User: How does a binder grip a surface where tryptophans, prolines and a leucine lie among acidic side chains? It has to cover the greasy groups while accommodating the charges. The target is a LysM domain-containing protein from Eubacteriales, possibly just one domain of it, and the binder is a helical minibinder of 70 residues.

Target: MGIKKAKLVIEDVPEPLEVMFNPESYNLSFSAAYSEKKVVGLDGPVSQYIAGDSQTLDMTLYFDTYKPPTLASPQEGGTDVTKLTRKLAALVFIKGSLHRPPKVTFEWGGLNFSGVVTNVKQTCTMFLADGMPVRAKVDMTFKSVLDVKTSKLISPFESPDRTKVRIIREGESLWNYAWEEYGDPEQWRAIASANGIMNPLDIEPGQKITLPAL

Starting binder: SVEETIRELEQMSLQELLAAQFELDEDTSEVSRELKRNGLENPALRERMRELLRIFASLVAIYRRKKKQQ

Co-folded model of the target and the binder:
């Protein structure tokens, strides 16, 4: 039973990126904000909850590729540490195939935090005589991806993961199920498609429907 | 009000109910976009969404009832 290494599971990258050293600590922060805004179809302004469920995860990751001299190998050496840290720095940029930064999940022990990397600060701290960096630290900030199905943020220790089956109830619509299950009423089209429903108004109480995994 | 909107839906033909569905779908999409932009816990936007979903449920029930009458 060894020490479990933290890893980054990156959208559309099949191999997780394993850390070299587990972080010494991380900071998980929560914040809320409000403003007033007019919404089309309402008679007056509403107070809008702007960013109340935003979670951030901050950490520092260390990298060391230095090879100190030994009696058997008296020459100091190492490899370019930025070959490792560049993989982290790239996460803040738009990935062309996605047209946005990739979704990244940080996994370590019981923590499973999904979001996007919003800030990366790379500091090289040790160099060989030729100037090649062999030690670095990377300060990282992740910002959460909200689960719109619930009235709360996705807990870092939970994730939605599977196809569900529902029985249509009197007084409900595909928009209700999409809102309840995905937090997005526009996903009624995915439900309709998965169930071969051509007219979303033409549904019957008691009808069995599949709510696809998205 | 929600009750006034439901009374208006009761006066519509099947064709008008289909048109109303597209308008309501656009309204829910706007509220959904504002929730995503401004925070999913916004109580006023969440109440508006609940109102729209109640109207949708009524629309479906009215459509089904009127379709059976024809």
């Amino acid at each position: 039973m060894g020490i479990k290494k933290a890893k980054l599971v990156i959208e559309d990258v099949p191999e997780p990126l394993e850390v070299m050293f587990n972080p010494e600590s991380y900071n998980l922060s929560f914040s809320a904000a409000y403003s007033e805004k007019k919404v089309v179809g309402l008679d007056g302004p509403v107070s809008q909850y702007i960013a109340g469920d935003s979670q951030t995860l901050d950490m520092t990751l260390y990298f060391d590729t230095y090879k100190p001299p030994t009696l058997a190998s008296p020459q100091e050496g190492g490899t370019d540490v930025t070959k490792l840290t560049r993989k982290l720095a790239a996460l803040v940029f738009i990935k062309g195939s996605l047209h946005r930064p990739p979704k990244v999940t940080f996994e370590w022990g019981g923590l499973n935090f999904s979001g996007v990397v919003t800030n990366v600060k790379q500091t090289c701290t040790m160099f060989l005589a030729d100037g090649m960096p062999v030690r670095a630290k990377v300060d990282m900030t992740f910002k959460s991806v909200l689960d719109v199905k619930t009235s709360k943020l996705i807990s870092p220790f939970e994730s939605p993961d599977r196809t569900k089956v529902r029985i249509i109830r009197e007084g409900e619509s595909l928009w209700n199920y999409a809102w309840e299950e995905y937090g997005d009423p526009e996903q009624w089209r995915a439900i309709a498609s998965a169930n071969g429903i051509m007219n979303p108004l033409d549904i019957e109480p008691g009808q069995k429907i599949t709510l696809p995994a998205l | 009000s929600v009750e006034e909107t439901i009374r208006e839906l009761e006066q519509m033909s099947l064709q008008e109910l289909l048109a109303a569905q597209f308008e309501l779908d656009e309204d829910t999409s706007e509220v959904s976009r504002e929730l995503k932009r401004n925070g999913l816990e916004n109580p006023a936007l969440r109440e508006r969404m609940r109102e729209l979903l109640r109207i949708f449920a009524s629309l479906v029930a009215i459509y089904r009832r009127k379709k059976k009458q024809q």

Expert: The binder lays its second and third helices across target residues W175, W179, P185 and L201, with target acids such as D184, E186 and D202 nearby. Every effect described here rests on how a model rates a predicted interface, so structures and outcomes alike are computed, not measured. Each mutant is made from, and compared with, the best design so far, called the template.

User: Binder L17, in helix 2, only grazes target L201. What does L17P do?

Expert: It comes out far behind in the prediction, and the binder cannot be placed reliably on the target. Proline lacks the backbone NH that a helix needs for hydrogen bonding, so it probably distorts helix 2.

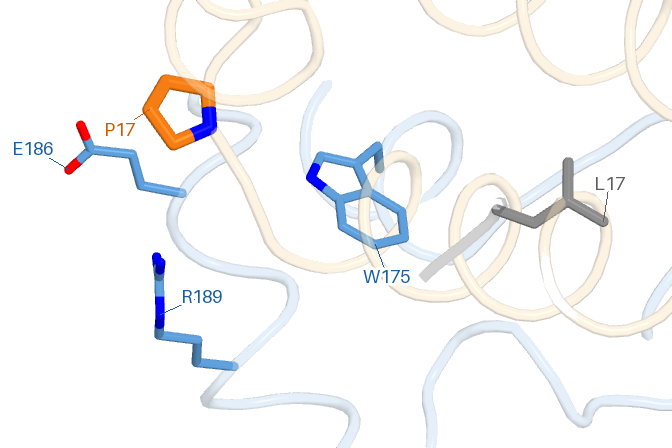
L17P laid onto the template's pose near target W175, E186 and R189, with the old side chain gray, the new one orange and target residues blue. These views use one predicted model apiece and draw its polar contacts as dashes; only those that persist from model to model count as bonds in the text.

User: In the same helix, binder Q21 rests against target W175 and L201. How does Q21M fare?

Expert: This mutant comes out ahead and becomes the template. The pose shifts, and M21 keeps those partners while also reaching target P200. A flexible nonpolar chain likely suits this greasy patch better than a polar amide.

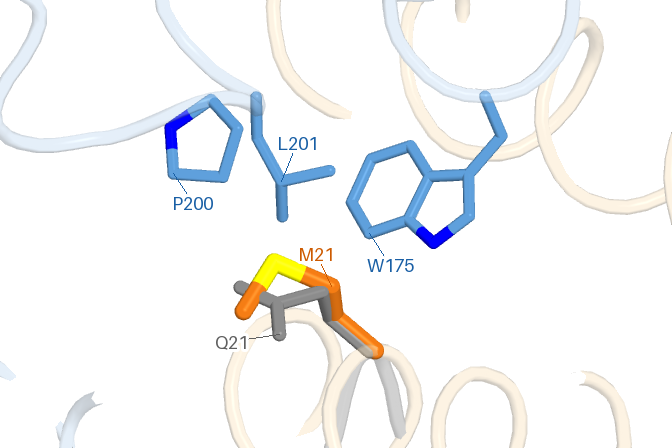
Q21M with target W175, P200 and L201, the old binder laid onto the new pose.

User: Binder R64, in helix 3, forms a salt bridge with target E170 and lies against E204 and P205. What about R64Y?

Expert: The prediction puts it about level, so R64 stays. In a shifted pose, tyrosine still meets target E204 and P205 but gives up the salt bridge, which suggests that this charge pair is dispensable.

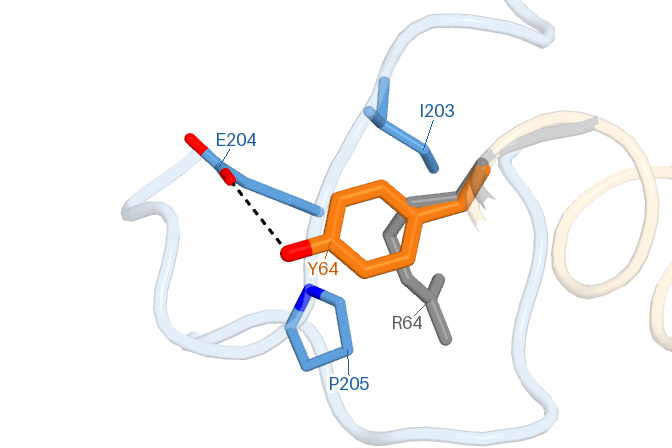
R64Y with target I203, E204 and P205.

User: Binder F22, in helix 2, has no consistent contact with the target. Does F22M matter?

Expert: It makes no clear difference, and the template stands. Methionine finds no lasting partner either, so the position seems to lie outside the interface.

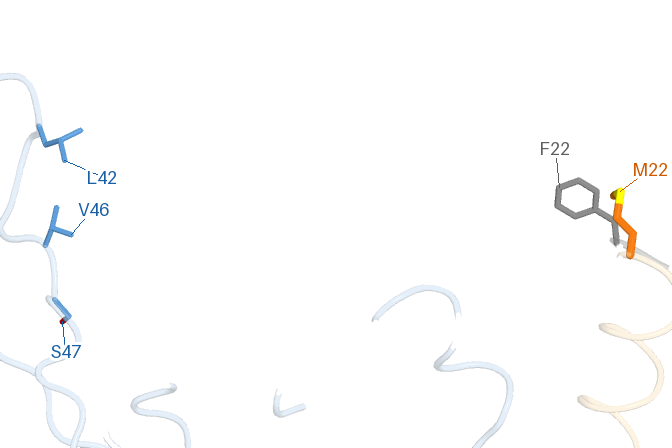
F22M with target L42, V46 and S47.

User: Binder A57, in helix 3, sits against target G171. What happens with A57G?

Expert: The replacement moves ahead in the prediction and is carried forward. G57 only skims the target loop at G171, E172 and S173. Glycine usually costs a helix some stability, but removing the methyl group may let this loop fit more comfortably. The contacts alone do not explain the gain.

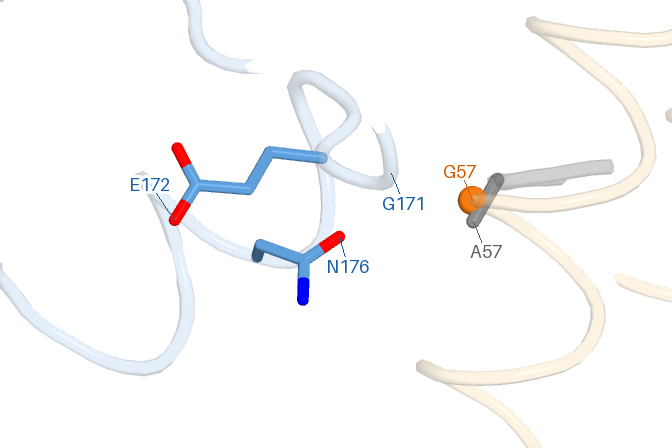
A57G with target G171, E172 and N176.

User: What about L17Q together with D25W? Binder L17 brushes target L201, while D25, also in helix 2, hydrogen-bonds to target W175 and W188 and pairs with the charge of R189.

Expert: The pair falls far behind and is dropped. Q17 has no stable contact, and W25 leans on the target tryptophans without the hydrogen bonds or salt bridge. The pose shifts: helix 3 picks up contacts, but binder L18 loses target L201, and binder M21 loses W175 and P200. Replacing a compact polar anchor with a bulky ring is the likely cause, though neither replacement is tested alone.

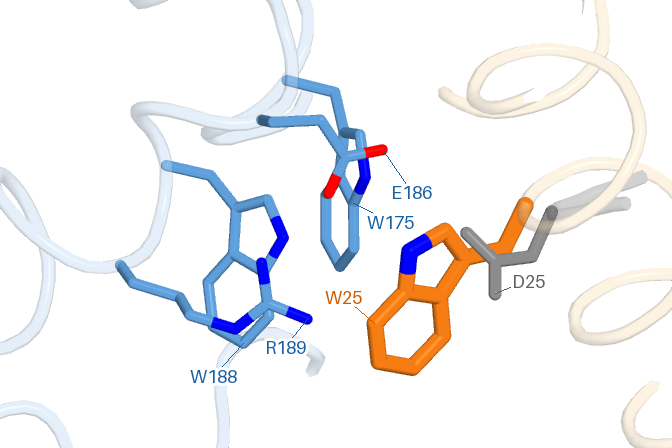
D25W with target W175, E186, W188 and R189.

User: In helix 3, binder Y63 hydrogen-bonds to target N199 and lies against L201 and D202, while its neighbour R64 meets target E170, E204 and P205. How does Y63H with R64L compare?

Expert: It comes out behind, leaving the template as it is. H63 touches target L201 and hydrogen-bonds to its backbone, but loses N199 and D202. L64 retains only target E204, and binder K67 no longer rests on D202. Thinner coverage of this target loop may be responsible, with each replacement's share unknown.

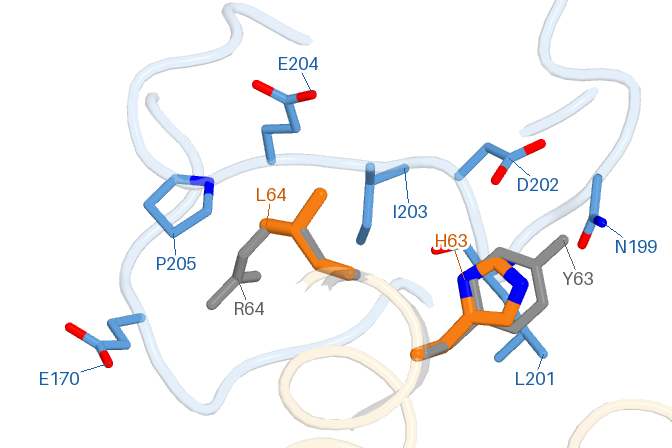
Y63H and R64L with target E170, N199, L201, D202, E204 and P205.

User: Binder L18, in helix 2, presses against target L201. Where does L18V land?

Expert: About even with the template, which keeps leucine. The pose shifts and the shorter valine hardly reaches target L201, so close packing from this position appears to contribute little.

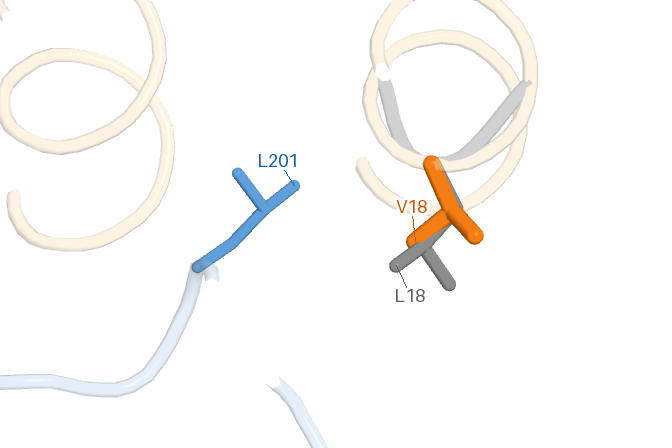
L18V with target L201.

User: Binder T28, in helix 2, makes only glancing contact with target W175 and P185. What does T28E do?

Expert: The prediction places it far behind, and it is not kept. E28 lies against target W175, P185 and E186, but brings its negative charge close to D184 and E186. Binder D25 also ends up near E186, while binder S29 and S32 lose their packing against E186 and P185, respectively. Repulsion among the acids probably outweighs the added contact.

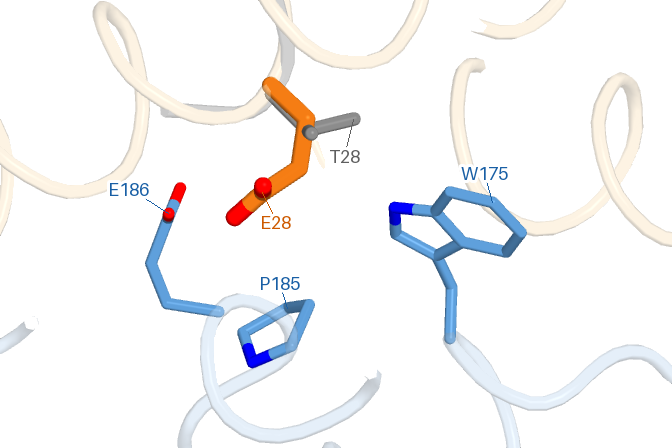
T28E with target W175, P185 and E186.

User: Suppose L18A is combined with Y63I. Both original binder residues touch target L201, and Y63 also engages N199 and D202.

Expert: That mutant trails far behind the template and is set aside. A18 loses regular contact with the target, and I63 keeps only L201. Binder M21, L59 and V60 also lose their respective contacts with target P200, L201 and S173. Trimming both side chains seems to loosen the whole region, although the loss cannot be assigned to either alone.

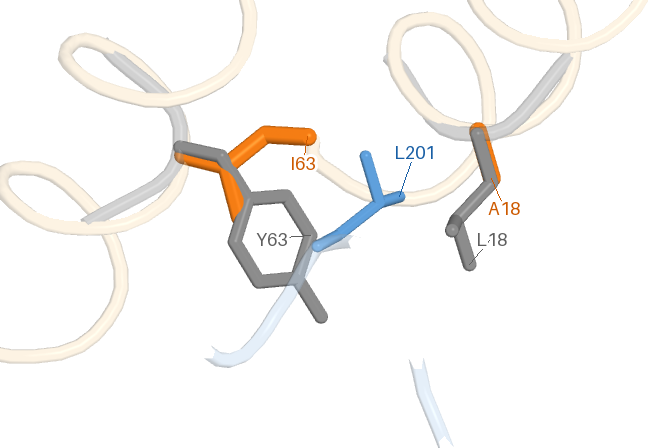
Y63I and L18A with target L201.

User: And T28F with F56M? Binder T28 lightly touches target W175 and P185, and binder F56, in helix 3, rests on W175.

Expert: Together they come out ahead, and both enter the template. F28 settles against target W175 and P185, while M56 maintains contact with W175. The gain comes despite losing the salt bridge from binder K36 to target D184, and the packing of binder V60 and K67 against target S173 and D202. Phenylalanine plausibly fills the space that glutamate reaches without bringing a charge, but M56 may contribute too.

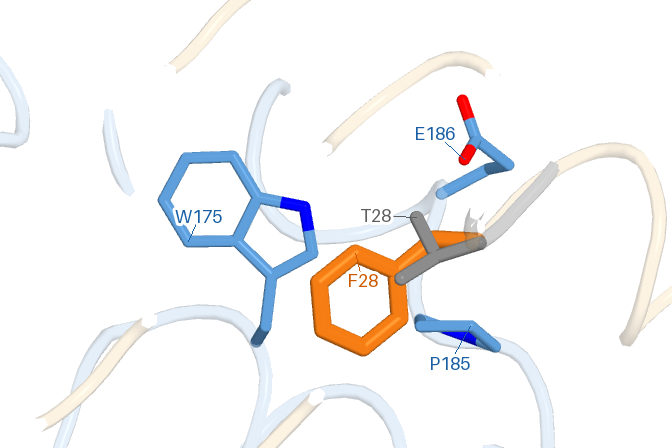
T28F with target W175, P185 and E186.

User: Binder F22 still has no regular target partner. What does F22M do on this template?

Expert: Again the prediction is essentially unchanged, and F22 remains. M22 also stays out of the interface, which probably explains the indifference.

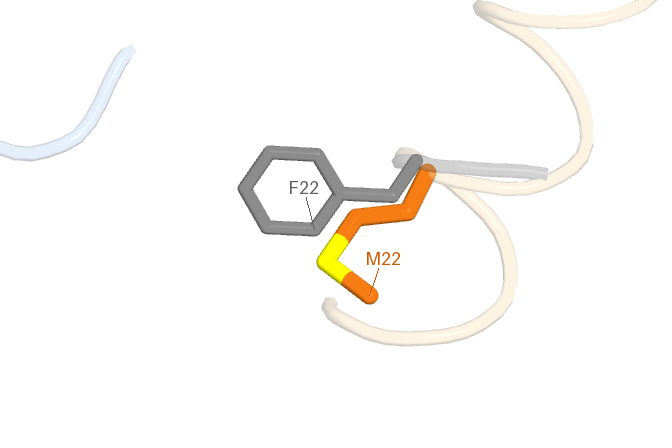
F22M, with no target residue close enough to be drawn.

User: How about L18I, where the binder's leucine meets target L201?

Expert: It comes out neither ahead nor behind, so leucine is retained. Like valine, isoleucine only brushes target L201, further suggesting that a snug fit here is optional.

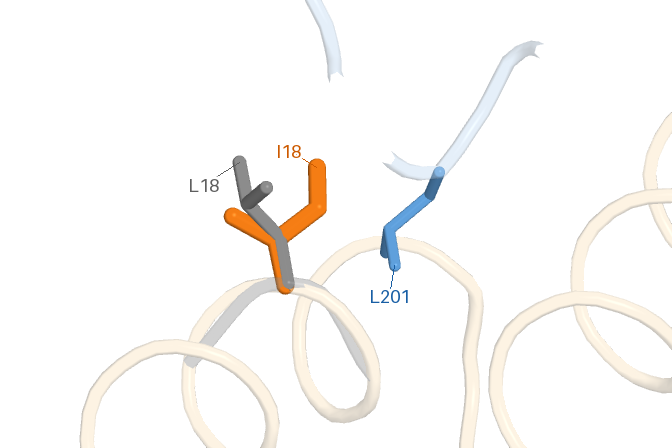
L18I with target L201.

User: Binder S29, in helix 2, touches target E186 and shares a backbone hydrogen bond with it. What follows from S29G?

Expert: The mutant runs level with the template and is not adopted. G29 makes only faint contact with target E186, but binder R33 gains a salt bridge to that acid. One polar interaction may be making up for the other.

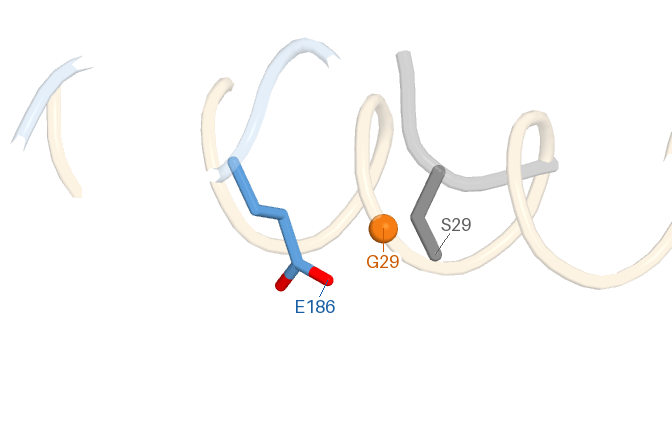
S29G with target E186.

User: What about Y63L alone, given that the binder's tyrosine engages target N199, L201 and D202?

Expert: It falls behind in the prediction, so tyrosine stays. Leucine holds on to target L201 but loses both the hydrogen bond to N199 and the contact with D202. Being hydrophobic is apparently not enough at this position.

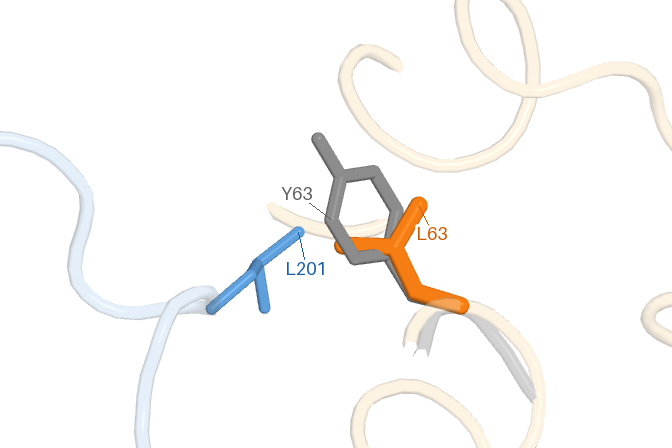
Y63L with target L201.

User: Take L18R with Y63F. Binder L18 lies against target L201, and Y63 has those same contacts with N199, L201 and D202.

Expert: The result is roughly a tie, and the template is unchanged. R18 just grazes target L201. F63 lacks the hydrogen bond to N199 but covers both L201 and D202, and binder K67 regains its packing against D202. Since histidine, isoleucine and leucine all lose D202, the six-membered ring probably matters more than the hydroxyl, though the accompanying L18R makes this less certain.

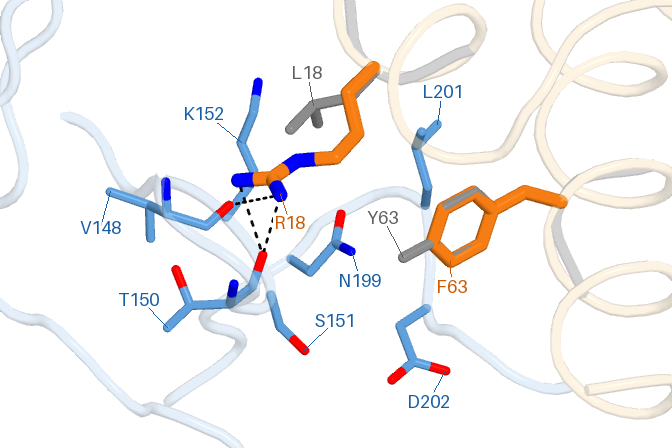
Y63F and L18R with target residues including N199, L201 and D202.

User: Binder S32, in helix 2, sits against target P185. How does S32L do?

Expert: It comes out about even, so serine stays. Leucine touches target D184 as well as P185, but a nonpolar group beside a carboxylate may offer little benefit.

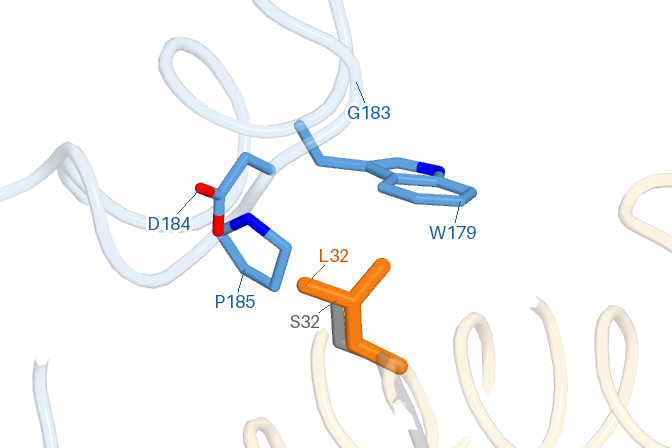
S32L with target W179, G183, D184 and P185.

User: Which design stands best overall?

Expert: The template carrying Q21M, T28F, F56M and A57G. It comes out far ahead of the starting binder in the prediction, and its interface is modelled with confidence, though whether it really binds is unknown.

Its sequence is: SVEETIRELEQMSLQELLAAMFELDEDFSEVSRELKRNGLENPALRERMRELLRIMGSLVAIYRRKKKQQ

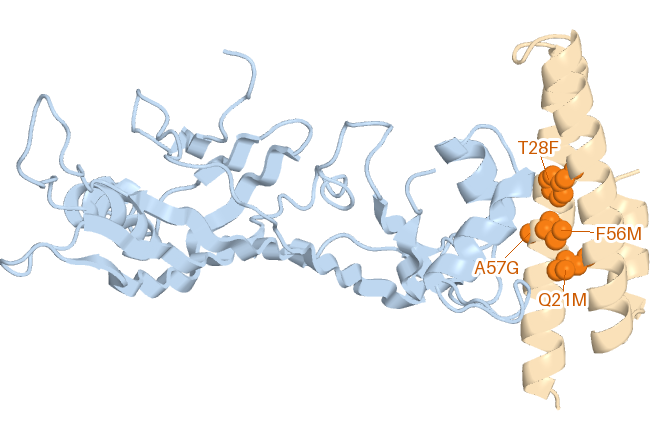
The whole final complex, with the target pale blue, the binder pale orange and the side chains that differ from the start shown as orange spheres.

User: What does this target want from a binder, then?

Expert: The predictions favor nonpolar cover over target W175, P185, P200 and L201, supplied by methionine at binder position 21 and by F28 and M56, which are supported only as a pair. Binder L35, M49 and L53 cover target W179, and binder L59 and V60 meet L201, although none of these is varied.

They also favor keeping a small acid at binder position 25, facing target W175, W188 and R189, and an aromatic ring at 63, tyrosine or probably phenylalanine, spanning target L201 and D202. At binder position 57, beside the target's G171 loop, glycine is preferred to alanine. Binder positions 18, 22, 29, 32 and 64 each accept some change without gain.

The things to avoid, by these predictions, are proline within helix 2, an acid at binder position 28 near target D184 and E186, an aliphatic side chain at 63, especially with alanine at 18, and probably a bulky ring in place of binder D25.